A binder for this site on a nucleoside-triphosphate phosphatase from Peptostreptococcaceae faced a mixed chemical problem. The target's strands displayed isoleucines and aromatic rings, with acidic and basic side chains close by, so greasy surface had to be covered without stranding a charge. The starting binder was a helical, 94-residue minibinder. All structures and binding effects described here were computed, and none was measured.

Target sequence: MKNIFIAGDVRIGKSTVIKKTLDLLKYNYENNFKIGGYKCCRNIIIEKHLTKYEFFLVSLRDLSSYKIIENKIINNIDNVEIFTQNFNLYSEKLNNDMKNCQLIILDEIGCAESNSYEFIDSLNKVFDSDKPVLGVLKKKNCSLINDIKKRDDLLLFEVDENNRDFIYKDIYKIILDIL

Starting binder: MEEFKEIRELLKGIEDADEAEELKEKAAERAEEKGLSEDQRWFLMNAIQMRKLKPYVDDDDLDEMFEALVEYMKDELSEDDLEEIIEILEEFLK

Computed backbone of the complex, before any changes:
Amino acid sequence: MKNIFIAGDVRIGKSTVIKKTLDLLKYNYENNFKIGGYKCCRNIIIEKHLTKYEFFLVSLRDLSSYKIIENKIINNIDNVEIFTQNFNLYSEKLNNDMKNCQLIILDEIGCAESNSYEFIDSLNKVFDSDKPVLGVLKKKNCSLINDIKKRDDLLLFEVDENNRDFIYKDIYKIILDIL
Amino acid sequence: MEEFKEIRELLKGIEDADEAEELKEKAAERAEEKGLSEDQRWFLMNAIQMRKLKPYVDDDDLDEMFEALVEYMKDELSEDDLEEIIEILEEFLK
């Protein structure tokens, strides 16, 4: 099982679990340990006449960013936009990372990408590859997340108050056995 | 402040973007009828609007967005101002 995912409740520390796992892996590997994939980032702007909530995929290899979700509110007139094309533009980097990296990070997968078919195709190619995956699944019900959870090669960890401070060691050991 | 927490919990009753849009329209009319201030209306509309992202983001993201809105508005809204907002939300959200 090489497709390792974590899930957990609000502010439980899922990104910290990933960071600690990566820190251990980097400590044990030298210049040839390449990490691919992405991290989701948020930007929040609040002013009297404008609120804007932005979500980005950021490539771990080159730090390029791709806006994927925007909620913009100007004088109570709103616009919610899902940037399906930007998920698909990013997918080329994921395809390259699958070929050139030892570990693929998918932090995180949700439901906004459900209509981004090139991105979903790239995800499935990564899952079907020999590359270990460490990712985060949002606690949502959509066909993409449900299909990922049904995979025979998936290992899902629930992070909670009891295990959040040490579960990264178990994940690290599993990844190390794959590499 | 407890009133902000109560508003957040009431808004969690909104399950999808269509429900959020319907509530936003009804709450806007009700806020005008009650003569709510510009600050009260602005807060109320933005707080409801966040729930339109519910299909795409999780409650962690929504809570962080709400906390940012509260931090921006906390010095502009009194306890009485927030109670008026709560009354409107309770009318439509049980």
């Amino acid at each position: 099982m090489k497709n390792i995912f974590i899930a957990g409740d609000v502010r439980i520390g899922k990104s910290t679990v990933i960071k600690k796992t990566l820190d251990l892996l980097k400590y044990n590997y030298e210049n040839n340990f390449k990490i691919g994939g992405y991290k989701c980032c948020r930007n929040i702007i609040i002013e009297k006449h404008l609120t804007k909530y932005e979500f980005f995929l950021v490539s771990l290899r080159d730090l390029s960013s791709y806006k994927i979700i925007e909620n913009k509110i100007i004088n109570n007139i709103d616009n919610v936009e899902i940037f399906t094309q930007n998920f698909n533009l990013y997918s080329e980097k994921l395809n390259n990372d699958m070929k050139n990296c030892q570990l693929i990070i998918l932090d995180e997968i949700g439901c906004a990408e459900s209509n981004s078919y090139e991105f979903i195709d790239s995800l499935n190619k990564v899952f079907d590859s020999d590359k270990p995956v460490l990712g985060v699944l949002k606690k949502k019900n959509c066909s993409l997340i449900n299909d990922i959870k049904k995979r025979d090669d998936l290992l899902l960890f629930e992070v909670d108050e009891n295990n959040r401070d040490f579960i990264y060691k178990d994940i690290y050991k599993i990844i190390l056995d794959i590499l | 402040m407890e009133e902000f927490k109560e508003i957040r919990e009431l808004l969690k009753g909104i399950e999808d973007a269509d429900e959020a849009e319907e509530l936003k329209e009804k709450a806007a009319e009700r806020a005008e009828e009650k003569g709510l201030s510009e600050d009260q209306r602005w807060f109320l509309m933005n707080a409801i609007q966040m729930r339109k992202l519910k299909p795409y983001v999780d409650d962690d993201d929504l809570d962080e967005m709400f906390e940012a809105l509260v931090e921006y508005m906390k010095d502009e809204l009194s306890e009485d101002d927030l109670e008026e907002i709560i009354e409107i939300l309770e009318e439509f959200l049980k």

## Round 1: E64D and Y72Q

With E64D and Y72Q, predicted affinity was lower, and the starting design remained the parent, the best design so far. The binder's Tyr72 had lain against the target's Ile46, Glu47 and Lys48, hydrogen bonding to the Lys48 backbone. Gln72 reached only Ile46. The shorter Asp64 kept a salt bridge to target Arg42 and added one to Arg11, but left Ile44. Either loss of packing could have contributed.

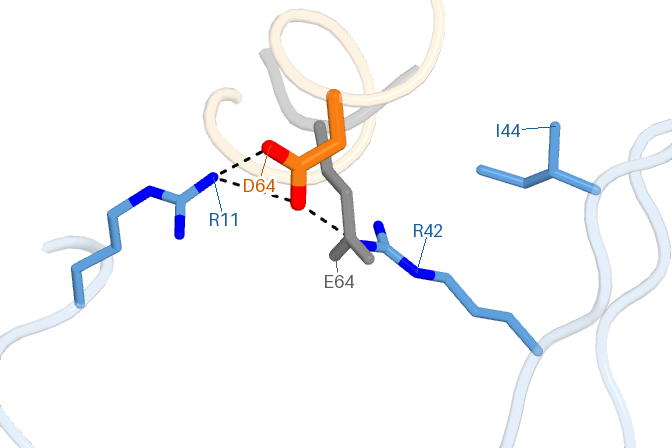
E64D near target Arg11, Arg42 and Ile44, with the old side chain gray, the new one orange and target residues blue. Throughout, dashed lines are the polar contacts of just the one model drawn; the description keeps to bonds found in a majority of the models.

## Round 2: E6D and Y72N

Pairing E6D with Y72N also lowered predicted affinity, and the binder could not be placed reliably. Its Glu6 had made no steady target contact, so suspicion fell on Asn72, probably too small to cover the surface that tyrosine had.

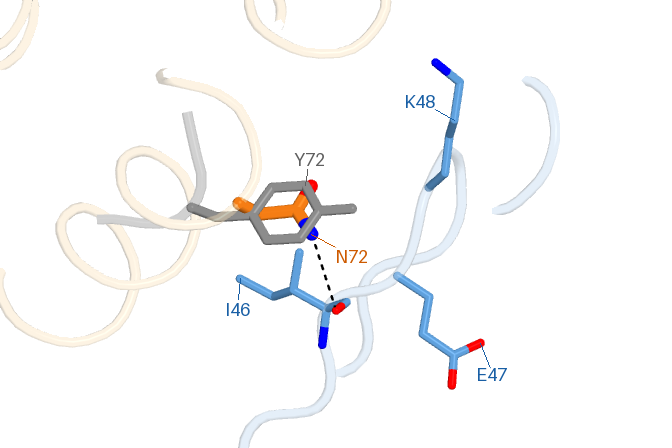
Y72N beside target Ile46, Glu47 and Lys48.

## Round 3: K24A and Q49I

K24A and Q49I left predicted affinity about the same, and the parent stayed. Ala24 gave up a salt bridge to target Asp78. Ile49 lost glutamine's hydrogen bond to target Asn71 but still rested on Ile73 and Asp78, while the binder's Leu53 gained contact with Val80. The polar links may have been dispensable, or offset by new packing.

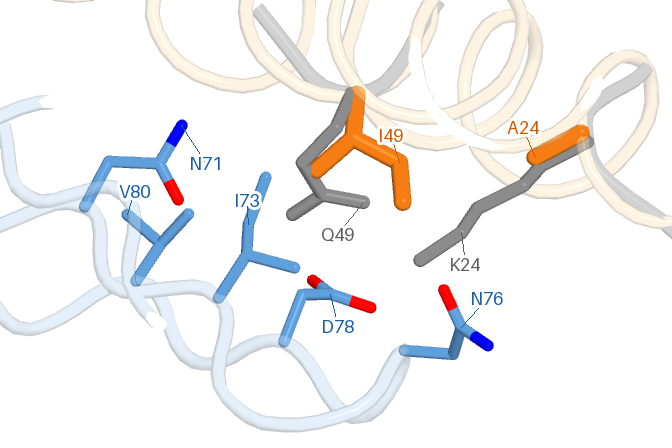
Q49I and K24A with target Asn71, Ile73, Asn76, Asp78 and Val80.

## Round 4: V57Q and Y72I

Predicted affinity was much lower with V57Q and Y72I, which gave no dependable model of the complex. In the parent, Val57 had touched the target's Phe55 ring, a natural partner for a small hydrocarbon. Polar glutamine may have suited it poorly, and isoleucine could not supply Tyr72's hydroxyl.

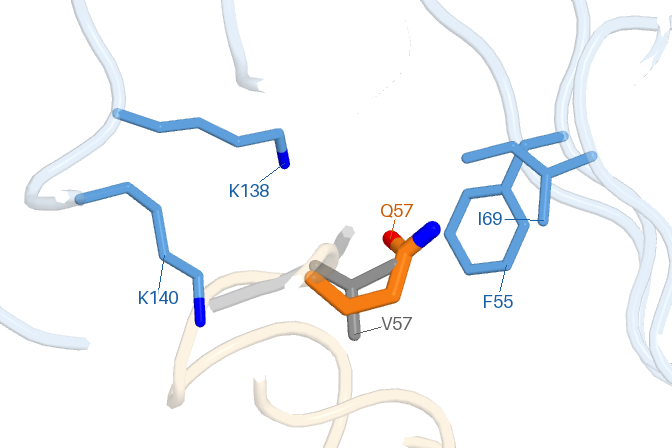
V57Q, laid onto the parent's pose, with target Phe55, Ile69, Lys138 and Lys140.

## Round 5: M50F and Y72Q

The combination of M50F and Y72Q came out lower in predicted affinity. Phe50 leaned on target Thr51 instead of Tyr53, methionine's former partner. Gln72 again held only Ile46, repeating the loss of coverage seen in round 1.

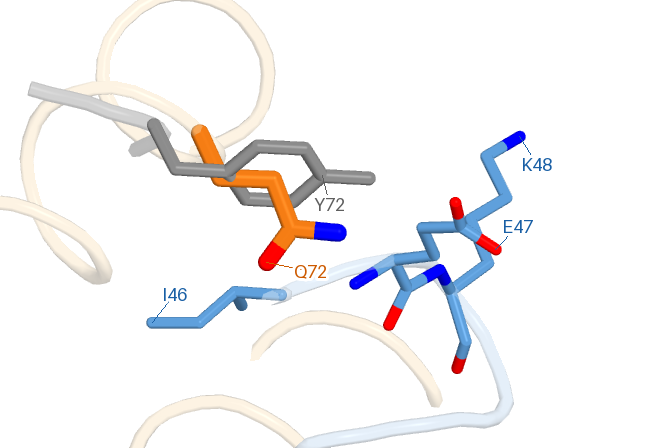
Y72Q with target Ile46, Glu47 and Lys48.

## Round 6: M50A and Y56W

M50A and Y56W gave higher predicted affinity, and this design became the parent. Even the small Ala50 still touched target Tyr53, suggesting that a long side chain was unnecessary there. Trp56 kept tyrosine's contacts with target Ile82 and Ala112, extended to Cys111, and gained a backbone hydrogen bond with Lys138. Neither mutation was tested alone.

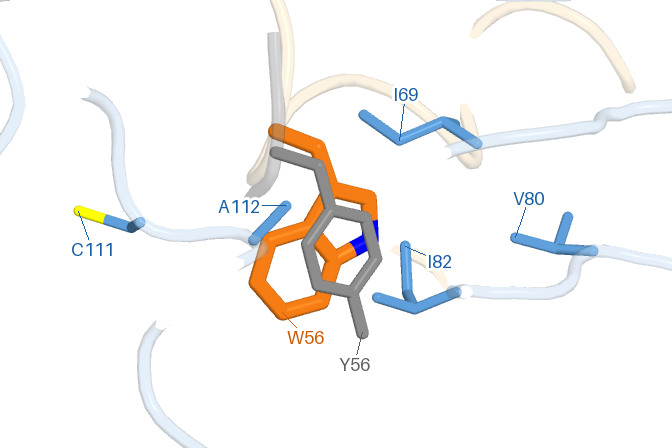
Y56W among target Ile69, Val80, Ile82, Cys111 and Ala112.

## Round 7: A50H and Y72W

After A50H and Y72W, predicted affinity was far lower. His50 added a hydrogen bond to target Tyr53, and Trp72 still covered Ile46 and Glu47. However, the binder's residues 72 and 42 both lost their hydrogen bonds to the target's Lys48 backbone. An aromatic ring alone may not have been enough at 72, though histidine could also have been at fault.

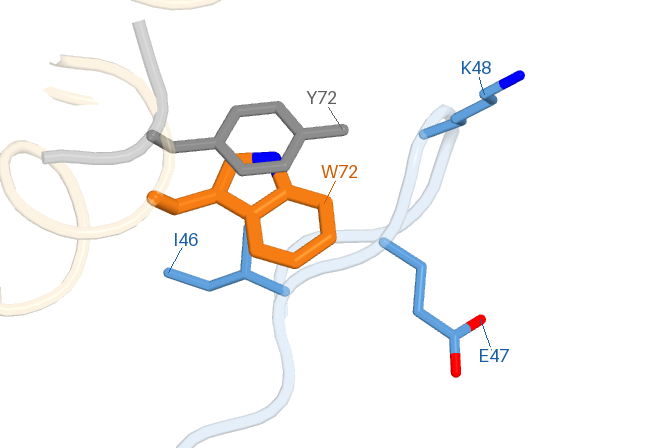
Y72W against target Ile46, Glu47 and Lys48.

## Round 8: W56Y and D61E

Predicted affinity was higher with W56Y and D61E, and both were carried forward. The restored Tyr56 let go of target Cys111 but held Ile82 and Ala112. Glu61 exchanged aspartate's salt bridge with target Arg42 for one with Lys138, despite lying near the acidic Glu108. The binder's Met65 also gained contact with Phe55. Glutamate's extra reach plausibly helped, and tryptophan proved unnecessary at 56.

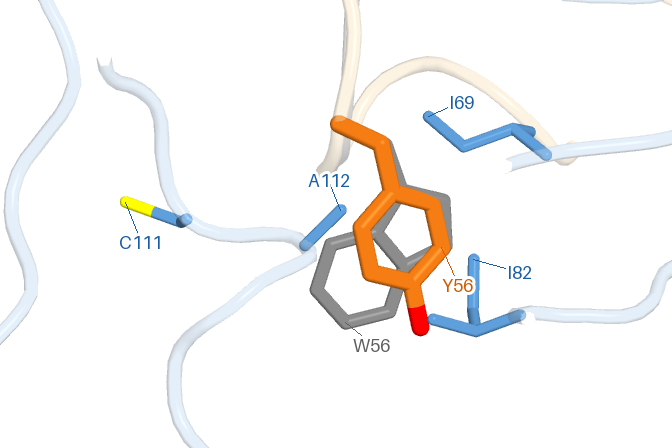
W56Y with target Ile69, Ile82, Cys111 and Ala112.

## Round 9: Q49I and Y72N

Together, Q49I and Y72N made predicted affinity much lower and left the binding arrangement uncertain. The parent's Gln49 had hydrogen bonded to target Asn71. Since Ile49 had been tolerated in round 3, whereas Asn72 had already accompanied an unreliable pose, losing Tyr72 was the likelier cause.

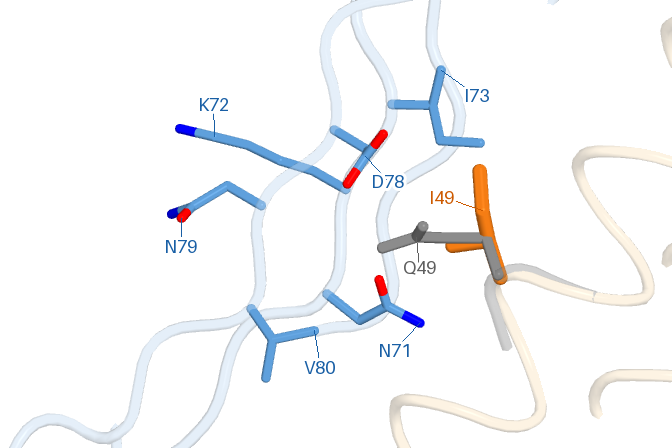
Q49I, laid onto the parent's pose, with target Asn71, Lys72, Ile73, Asp78, Asn79 and Val80.

## Round 10: K12R, G13N and Q49L

The trio K12R, G13N and Q49L produced higher predicted affinity and became the new parent. Binder positions 12 and 13 made no steady target contact before or after. Leu49 lost the side-chain hydrogen bond to target Asn71 but kept the backbone one, and packed against Ile73, Asp78 and now Asn76.

Nearby, the binder's Met45 also reached Asn76, and Lys24 traded its Asp78 salt bridge for a hydrogen bond to the Asn76 backbone. A closer fit along this edge was a plausible explanation, although the other two mutations might have acted through the binder's own fold.

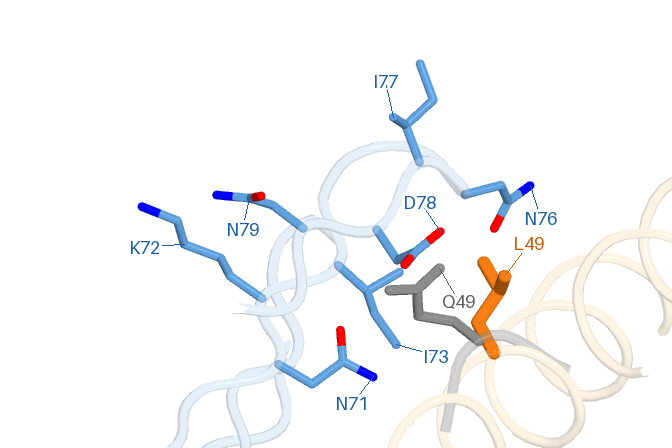
Q49L with target Asn71, Lys72, Ile73, Asn76, Ile77, Asp78 and Asn79.

## Round 11: K24E and L69I

K24E with L69I resulted in lower predicted affinity. Glu24 lost the hydrogen bond to target Asn76 and put negative charge near Asp78, while Ile69 touched Ile46 just as leucine had. Repulsion seemed the simplest reading, and would fit the tolerance of neutral Ala24 in round 3.

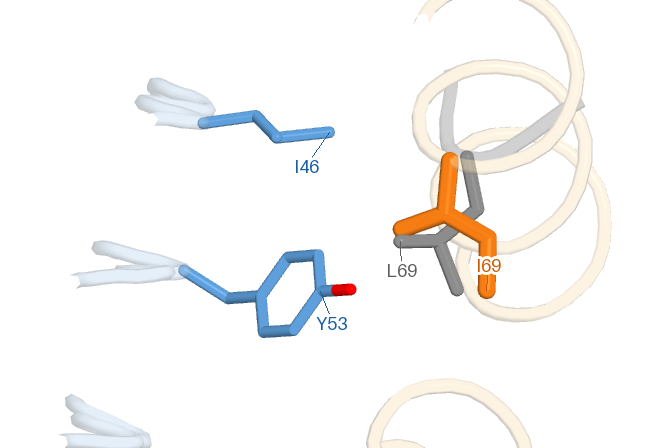
L69I near target Ile46 and Tyr53.

## Round 12: R51E and E79A

For R51E and E79A, predicted affinity was far lower, and the binder adopted a different pose. Neither position touched the target steadily in either design, so direct contacts did not explain the result.

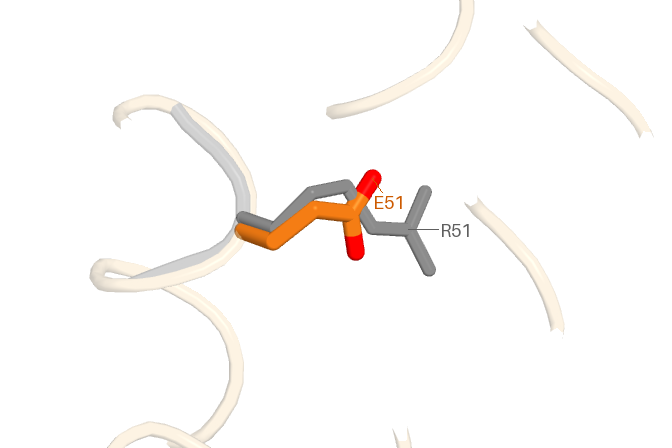
R51E, with the old binder laid onto the new pose and no target residue close enough to draw.

## Round 13: D80E and E83Q

Predicted affinity was essentially unchanged by D80E and E83Q, which were not kept. Both were mild substitutions in the binder's fifth helix, with no steady target contact before or after.

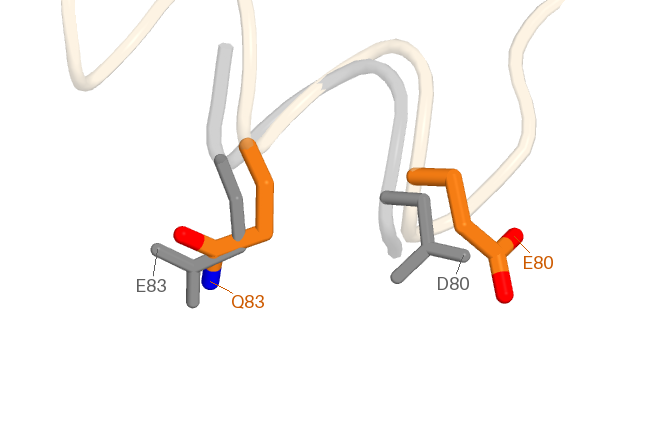
D80E and E83Q, with no target residue close enough to draw.

## Round 14: D39E, K54M and M65N

Introducing D39E, K54M and M65N made predicted affinity much lower. Position 39 had no steady contact either way. Met54 preserved the backbone hydrogen bond with target Lys140 and removed a like-charge pairing. Asn65 still touched target Tyr53, but a short amide was probably a poorer partner for that ring than methionine. Elsewhere, the binder's Leu53 slipped off Val80 and its Glu64 off Ile44.

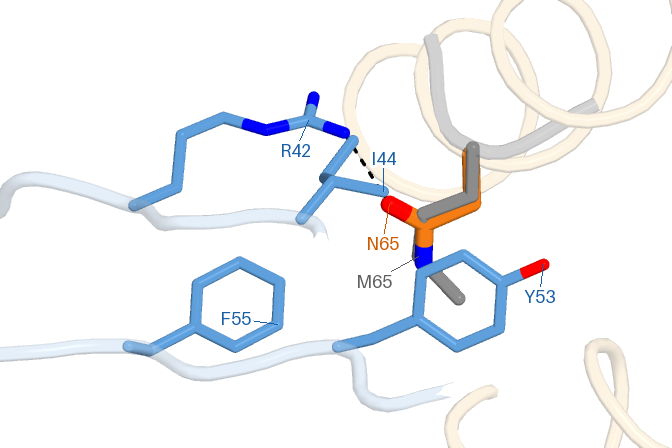
M65N with target Arg42, Ile44, Tyr53 and Phe55.

## Round 15: Y56V, E61M and D63K

With Y56V, E61M and D63K, predicted affinity was far lower and no convincing complex emerged. Valine removed the ring that had covered target Ile82 and Ala112, and methionine could not form Glu61's salt bridge to Lys138. Lys63 put positive charge where aspartate had only grazed target Val10 and Arg11. Any of these could have mattered.

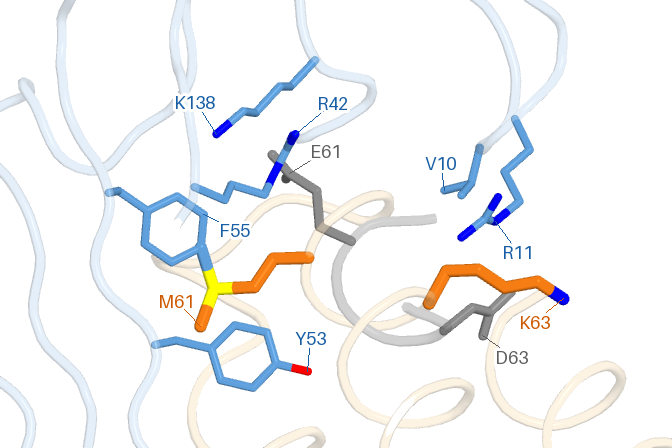
E61M and D63K with target Val10, Arg11, Arg42, Tyr53, Phe55 and Lys138.

## What this target wants

The best design came from round 10 and carried K12R, G13N, Q49L, M50A and D61E. Its predicted affinity was much higher than the starting design's, and its interface was modelled with confidence.

Final binder: MEEFKEIRELLRNIEDADEAEELKEKAAERAEEKGLSEDQRWFLMNAILARKLKPYVDDDELDEMFEALVEYMKDELSEDDLEEIIEILEEFLK

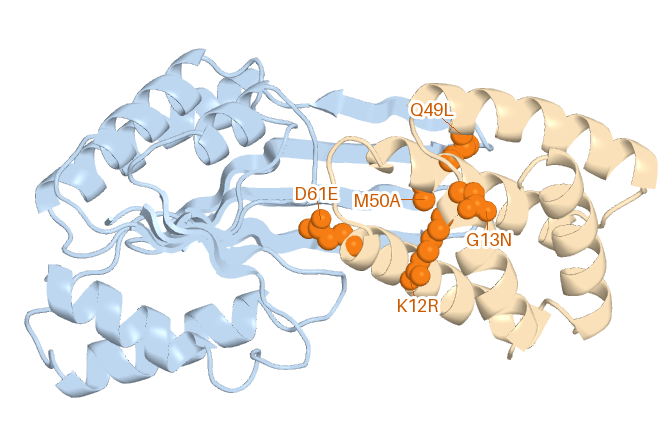
The final complex, with the target pale blue, the binder pale orange and side chains that differ from the start as orange spheres.

The predictions favored tyrosine at binder position 72, working with Trp42 to cover target Ile46 and hydrogen bond to the Lys48 backbone. Every design that replaced it fared worse, though each carried another mutation too. Across the middle, they favored nonpolar side chains: Leu49 on target Ile73, a small Ala50 and Met65 on Tyr53, Leu53 and Val57 on Phe55, and an aromatic ring at 56 over Ile82 and Ala112.

Around that core, the predictions favored complementary charges, with the binder's Glu61 facing Lys138, Glu64 facing Arg42 and Lys52 facing Asp78. They argued, always from combined mutations, against an acid at binder position 24, larger rings at 50 and polar amides at 57 or 65, and against assuming that a residue without target contacts can be changed freely.